Shaping a nanobody against a DUF4440 protein

The surface this nanobody covers is mostly a set of neighbouring strands and an adjoining loop, with greasy side chains lying among polar and charged ones. It belongs to a DUF4440 domain-containing protein from Streptomycetaceae. All structures here, and all verdicts on whether an edit helps, hurts or changes nothing, come from computation rather than measurement.

Target: MSAAAIVLAAVPATLVVQDRLDAAERDSLERAAQRIFQRDADLSTASWRSHPAPAGRDWGGAAAEARVDQVEKRGERAKVWVQQLTTPYTTTPTGTKPEATVPYVSSHLFVFERTGEDWRLAEDLTRSDQPE

Starting nanobody: QVQLVESGGGLVQPGGSLRLSCAASGFTISNYVMAWFRQAPGKEREGVSWLFAGFDKTTYVDSVKDRFTISRHNANNTVYLQMNMLKPEDTAIYYCAAASYGPSTIPPEGFDYWGQGTQVTVSS

Predicted complex (target, then binder):
Amino acid sequence: MSAAAIVLAAVPATLVVQDRLDAAERDSLERAAQRIFQRDADLSTASWRSHPAPAGRDWGGAAAEARVDQVEKRGERAKVWVQQLTTPYTTTPTGTKPEATVPYVSSHLFVFERTGEDWRLAEDLTRSDQPE
Amino acid sequence: QVQLVESGGGLVQPGGSLRLSCAASGFTISNYVMAWFRQAPGKEREGVSWLFAGFDKTTYVDSVKDRFTISRHNANNTVYLQMNMLKPEDTAIYYCAAASYGPSTIPPEGFDYWGQGTQVTVSS
Repeated sequence: MSAAAIVLAAVPATLVVQDRLDAAERDSLERAAQRIFQRDADLSTASWRSHPAPAGRDWGGAAAEARVDQVEKRGERAKVWVQQLTTPYTTTPTGTKPEATVPYVSSHLFVFERTGEDWRLAEDLTRSDQPE
Repeated sequence: QVQLVESGGGLVQPGGSLRLSCAASGFTISNYVMAWFRQAPGKEREGVSWLFAGFDKTTYVDSVKDRFTISRHNANNTVYLQMNMLKPEDTAIYYCAAASYGPSTIPPEGFDYWGQGTQVTVSS
């Protein structure tokens, strides 16, 4: 146990990942991921766009939500495991009466770097970690 | 070890109600997509309802919308399917399923864990 003090000196910054993460920081990381997901949902072709919309409906877009599962924060960098819920919706041909379709979940691994009160995406490790 | 145990099936008359339960062990449902699927004789297994627990979102296929409600009770680690205004077309084996990740949680192959199923029969 006493020799473990040397191990603790090598470990605390890593194992404890002991830049403590308070609720406000978790929320700020989640908002940062949320912005990325919603921007991508607005701009990109997602798998739901490759399927025809139901008869009498057009694809109108998608809503995206983020949920952070886990964070490992060290100084001004945070490694974040985050889930994305994507909910495509349809409209009438004139863009009215939005109706949500069955959502889907995808998992992401991001590294964020703090920029003042906010976070910017520094690395997207999702594909290096999973075949998707 | 992960287990999903369904209960609450049975025989009911058209217009009746049943409440299915799915007790989960070996994982915490708050970190999973929980779903109910059903399979009628001679048909493919189809999704009925999904609970995206981490997002507090639920969804349903159109044929059961406004009649079925998926819910959870975190203290018991249990997911429920309340089925109202039951029709003969709802007759099937109902399965509880769970997925920890999901590029797609619509087709059955996206789910890692399955219960043994509980029979629901709607007949006069």

Numbering runs sequentially along each chain, without an antibody scheme. Every edit is to the binder, and each mutant is compared with the reference, the best design so far.

1. Q: What does Phe52 to Tyr do in CDR2? A: It is expected to enhance affinity, and becomes the reference. The ring still rests on target Leu85, Pro103 and Val105, while the added hydroxyl hydrogen-bonds to the backbone of that proline. This plausibly explains the gain, although the pose also shifts and binder Gly102 loses its backbone bond to target Val105.

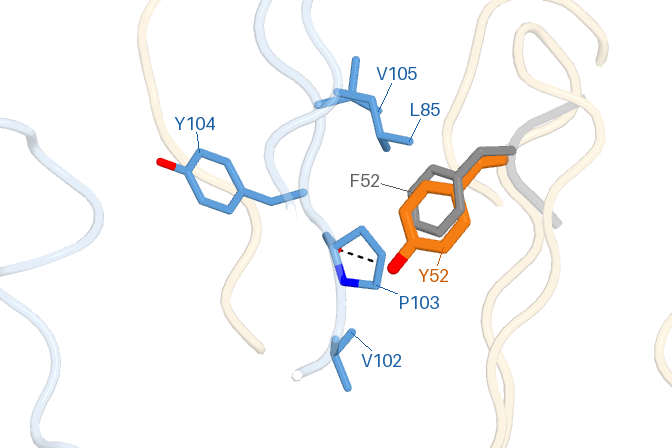
Phe52 to Tyr near target Leu85, Pro103 and Val105, with the old side chain gray, the new one orange and target residues blue. Dashes in these pictures mark polar contacts in a single prediction; some don't hold up in repeat predictions, and the text doesn't count them.

2. Q: How do Tyr52 to Lys and Phe55 to Thr fare together? A: They are predicted to destabilize the complex severely. No reliable pose emerges. In the reference, binder Phe55 lies against target Glu65, Arg67, Gln83, Gln84, Leu85 and Val105. Removing both CDR2 rings probably strips away much of the buried surface.

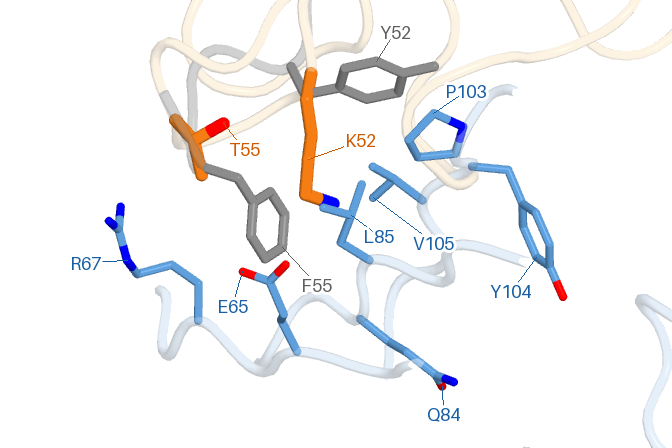
Tyr52 to Lys and Phe55 to Thr, overlaid on the earlier pose near target Arg67, Leu85 and Pro103.

3. Q: What about Tyr52 to His with Phe55 to Ile? A: Affinity is expected to fall sharply, and the binder's placement is again uncertain. Histidine keeps a ring and isoleucine stays hydrophobic, but both are smaller than what they replace. The blame cannot be divided between them.

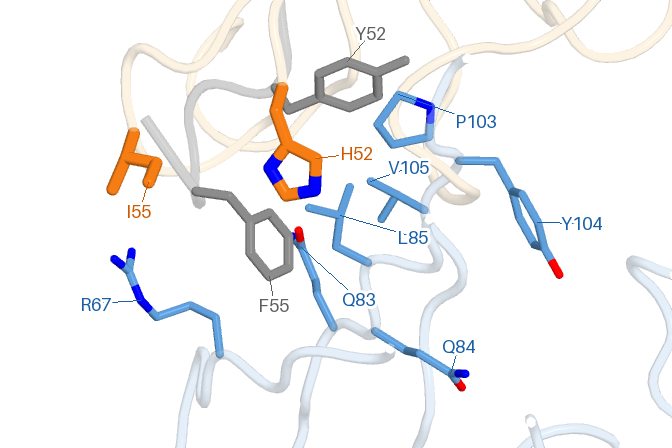
Tyr52 to His and Phe55 to Ile, overlaid on the earlier pose near target Gln83, Leu85 and Val105.

4. Q: What follows from Gly54 to Ser in CDR2? A: This edit is predicted to stabilize the complex and is carried forward. The pose adjusts, the backbone hydrogen bond to target Arg67 survives, and the new hydroxyl bonds to target Gln83. A small polar side chain seems to suit this polar spot.

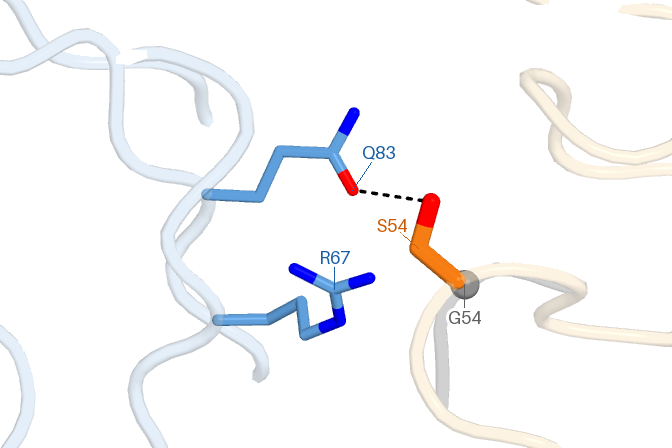
Gly54 to Ser beside target Arg67 and Gln83.

5. Q: Does Ser30 to Asp in CDR1 matter? A: Predicted affinity is essentially unchanged, so the reference stays. Neither residue makes lasting contact with the target. Binder Ser54 loses its backbone bond to target Arg67, apparently at little cost.

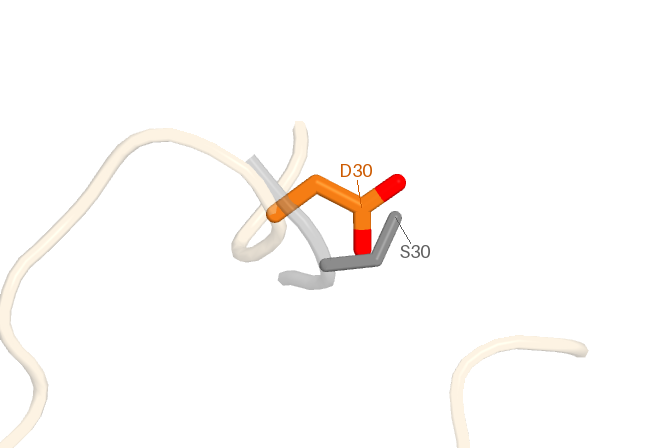
Ser30 to Asp, with no target residue near enough to draw.

6. Q: And Ser100 to Lys in CDR3? A: The complex is predicted to be about as stable as before, and the edit is not kept. Where serine had no steady contact, the lysine's backbone bonds to target Gln83, but binder Ser54 again lets go of target Arg67. The gain and loss may cancel.

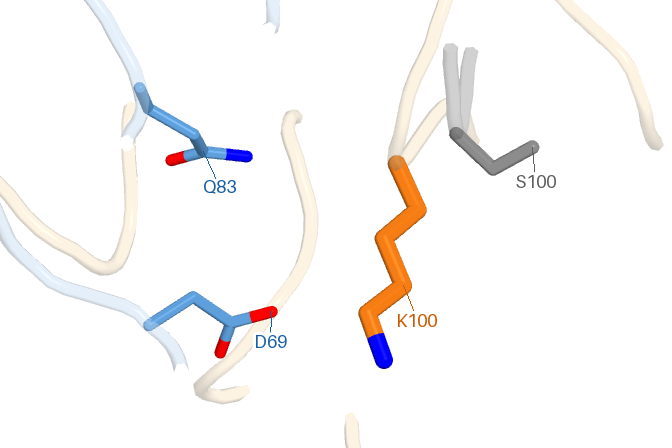
Ser100 to Lys near target Asp69 and Gln83.

7. Q: What is the effect of Tyr101 to Phe in CDR3? A: It is expected to leave affinity much the same, so tyrosine remains. The tyrosine only grazes target Ser107, whereas phenylalanine settles against target Gln83 and Val105. The hydroxyl seems dispensable in this pose, and the extra packing brings no clear benefit.

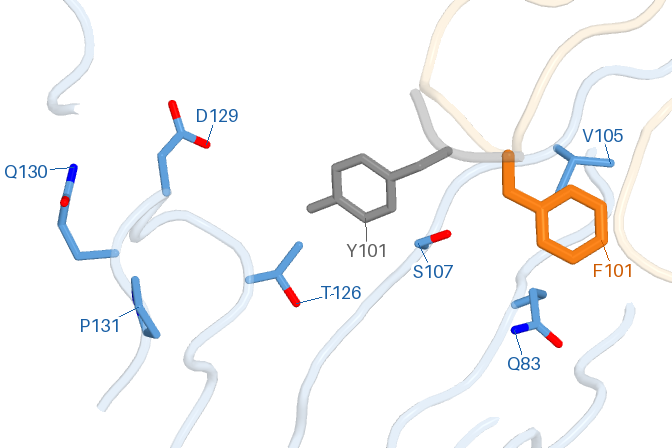
Tyr101 to Phe near target Gln83, Val105 and Ser107.

8. Q: What happens with Phe55 to Asn alone? A: The edit is predicted to destabilize the complex greatly, leaving no trustworthy pose. A small amide probably cannot replace a broad ring lying across target Leu85 and its neighbours. Here the damage traces to position 55 itself.

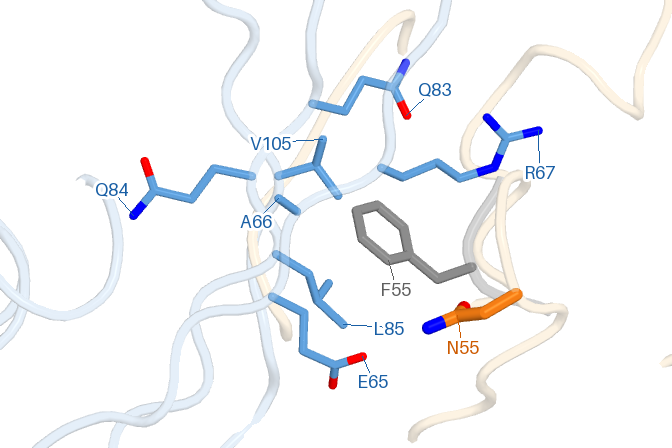
Phe55 to Asn, overlaid on the earlier pose near target Glu65, Arg67, Gln83 and Leu85.

9. Q: What comes of Ala99 to Leu with Gly110 to Ser, both in CDR3? A: The pair is expected to enhance affinity greatly, making this mutant the reference. Neither original residue holds steady contact with the target; now Leu99 just brushes target Val105 and Ser110 stays clear. The pose shifts, however: binder Gly102 forms a backbone-to-backbone bond with target Ser107, binder Tyr101 meets target Ser106, and binder Phe55 regains target Ala66. The edits may act by reshaping the loop, though neither can be credited alone.

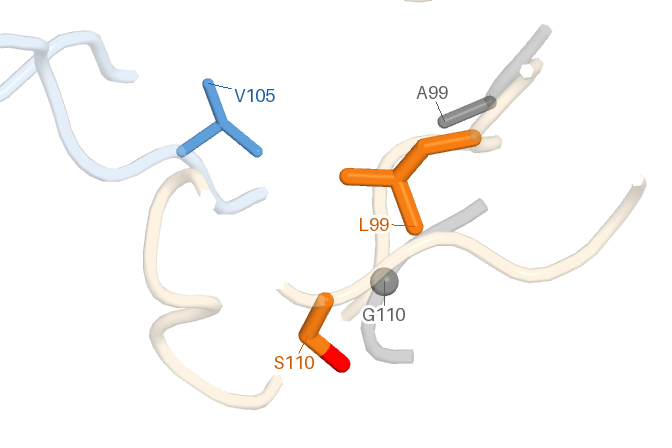
Ala99 to Leu and Gly110 to Ser, shown with target Val105.

10. Q: Where do Ser54 to Arg and Tyr101 to Glu lead? A: They are expected to reduce affinity substantially. Arg54 trades the hydrogen bond to target Gln83 for packing, and forms a salt bridge with target Asp69. Glu101 makes only glancing contact where tyrosine lay against target Gln83, Val105 and Ser106, and binder Gly102 releases target Ser107. The salt bridge apparently cannot offset these losses.

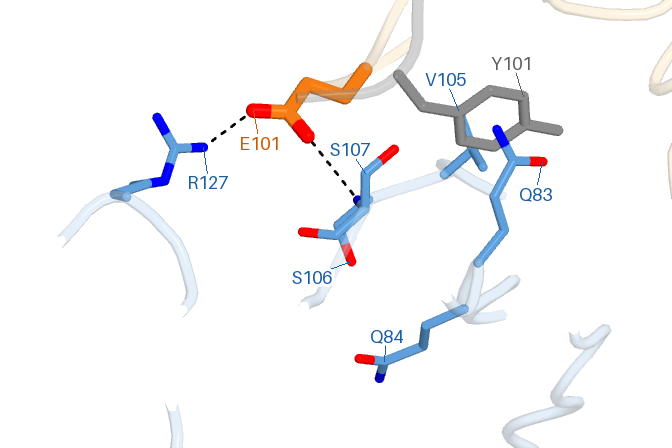
Tyr101 to Glu near target Gln83, Val105, Ser106 and Ser107.

11. Q: How does Gly102 to Leu in CDR3 turn out? A: It is predicted to destabilize the complex markedly. Glycine's backbone bonding to target Ser107 disappears, and leucine only skims the strand. Binder Ile106 also loses its backbone bond to target Val105. Glycine probably allows a close approach or a loop shape that a bulky side chain prevents.

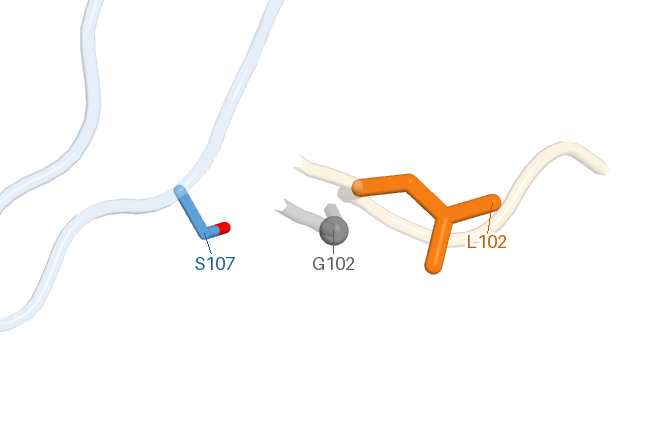
Gly102 to Leu beside target Ser107.

12. Q: What about Tyr101 to Asp plus Ser104 to His in CDR3? A: A large drop in affinity is expected. Asp101 hydrogen-bonds to target Ser107 but gives up the ring's contact with target Gln83 and Val105, while binder Gly102 loses its bonds to that serine. His104 forfeits Ser104's hydrogen bond to target Arg127 and hardly reaches target Tyr104. Either edit could be responsible.

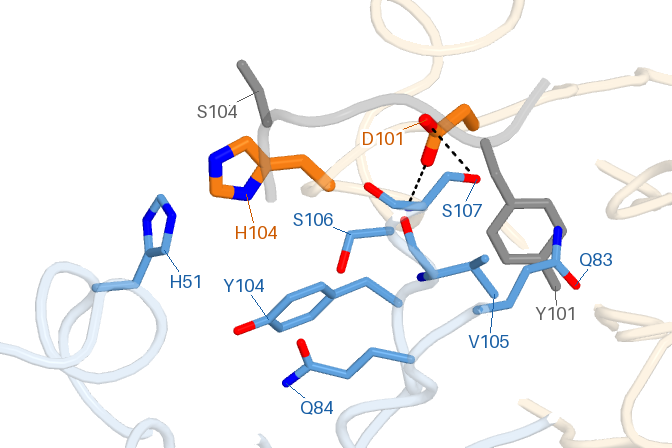
Tyr101 to Asp and Ser104 to His near target Gln83, Tyr104, Val105 and Ser107.

13. Q: What do Lys57 to Leu in CDR2 and Pro103 to Phe in CDR3 do? A: Together they are predicted to destabilize the complex heavily. Leu57 still touches target Leu85 but cannot make lysine's salt bridge to target Glu65 or its hydrogen bond to target Thr87. In a shifted pose, Phe103 meets target Ser106 instead of Arg127. Lost charge pairing and lost loop stiffness may both contribute.

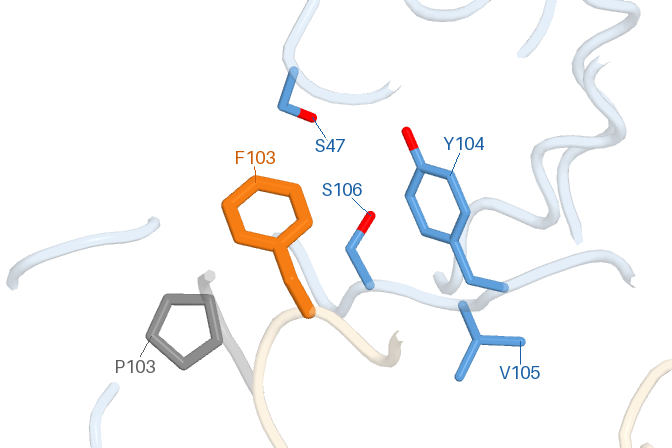
Pro103 to Phe near target Ser47, Tyr104 and Ser106, with the old binder overlaid on the new pose.

14. Q: Does Pro108 to Met in CDR3 change anything? A: It is expected to reduce affinity. Proline nestles against target Val102 and Tyr104, while methionine keeps only the valine. Binder Ile106 also loses its backbone bond to target Val105, suggesting that the rigid proline helps position the loop.

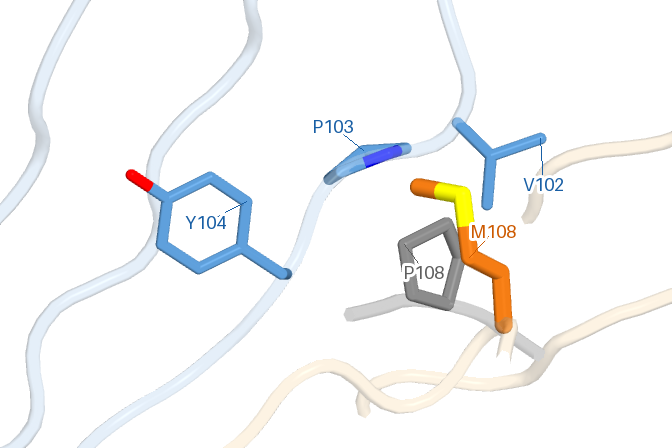
Pro108 to Met near target Val102, Pro103 and Tyr104.

15. Q: And Phe55 to Ile combined with Pro108 to Phe? A: The complex is predicted to be far less stable, with no dependable pose. The mutant gives up both the ring on target Leu85 and the proline on target Tyr104. Hydrophobic character alone seems insufficient at one or both sites.

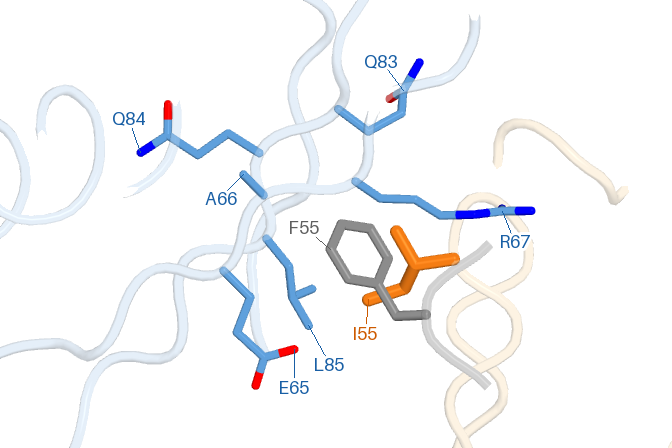
Phe55 to Ile near target Glu65, Arg67, Gln83 and Leu85.

16. Q: What results from Phe55 to Arg with Ser104 to Arg? A: These edits are expected to reduce affinity drastically, and the binder finds no convincing position. The old residues touch target Arg67 and Arg127 respectively, so like charges may repel, although losing Phe55's ring could be enough.

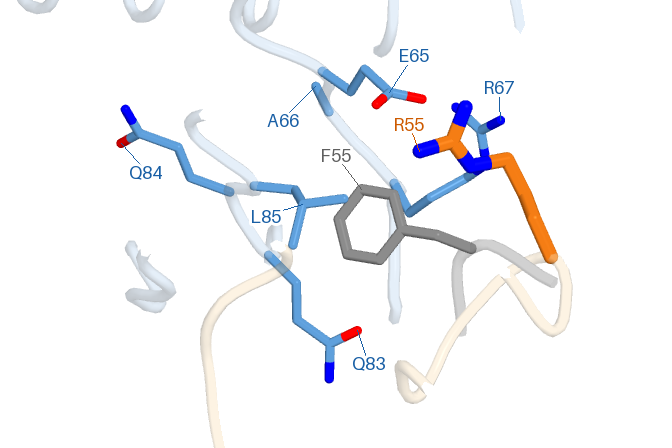
Phe55 to Arg, overlaid on the earlier pose near target Glu65, Arg67 and Leu85.

17. Q: How do Tyr52 to Phe and Tyr101 to Arg compare with the reference? A: They are predicted to destabilize the complex considerably. Phe52 keeps the same packing partners as tyrosine. Arg101 forms a salt bridge with target Asp69 but leaves target Val105 and Ser106, and binder Ile106 loses its backbone bond to that valine. Disruption of CDR3 is a plausible cause, though the edits are not separated.

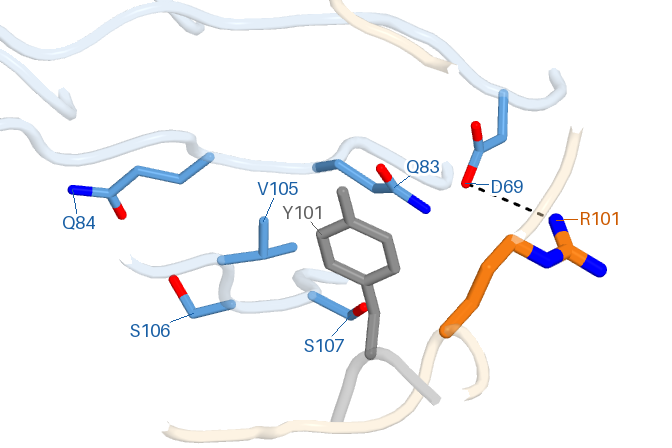
Tyr101 to Arg near target Asp69, Gln83, Val105 and Ser107.

The best design overall is mutant 9, carrying Phe52 to Tyr, Gly54 to Ser, Ala99 to Leu and Gly110 to Ser. Its interface is confidently modelled, and its predicted affinity is far above that of the start.

Final nanobody: QVQLVESGGGLVQPGGSLRLSCAASGFTISNYVMAWFRQAPGKEREGVSWLYASFDKTTYVDSVKDRFTISRHNANNTVYLQMNMLKPEDTAIYYCAALSYGPSTIPPESFDYWGQGTQVTVSS

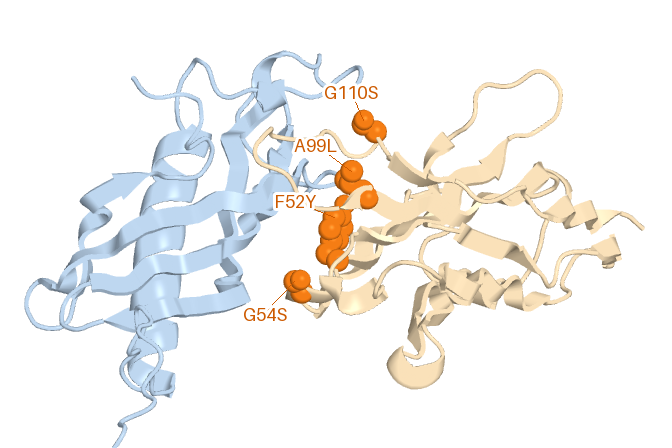
The final complex, with the target pale blue, the binder pale orange and side chains that differ from the start as orange spheres.

What does this target want? In CDR2, the predictions favor aromatic rings around target Leu85: tyrosine at binder position 52 and, above all, phenylalanine at 55. Alongside them sit a small hydrogen-bonding serine at 54 for target Gln83 and a lysine at 57 facing target Glu65.

In CDR3, they favor a loop whose backbone pairs with target Val105 and Ser107. That means an aromatic residue at binder position 101, glycine at 102 and proline at 108, with Leu99 and Ser110 kept together. Binder Pro103 and Ser104, which meet target Arg127, are also worth keeping, though neither was changed alone.

The predictions argue against replacing binder Phe55, adding bulk at 102, or swapping the ring at 101 for a charge, although that swap always came with another edit. Both mutants that gain a salt bridge to target Asp69 lose packing and backbone bonds along the strand, and both are expected to bind far more weakly.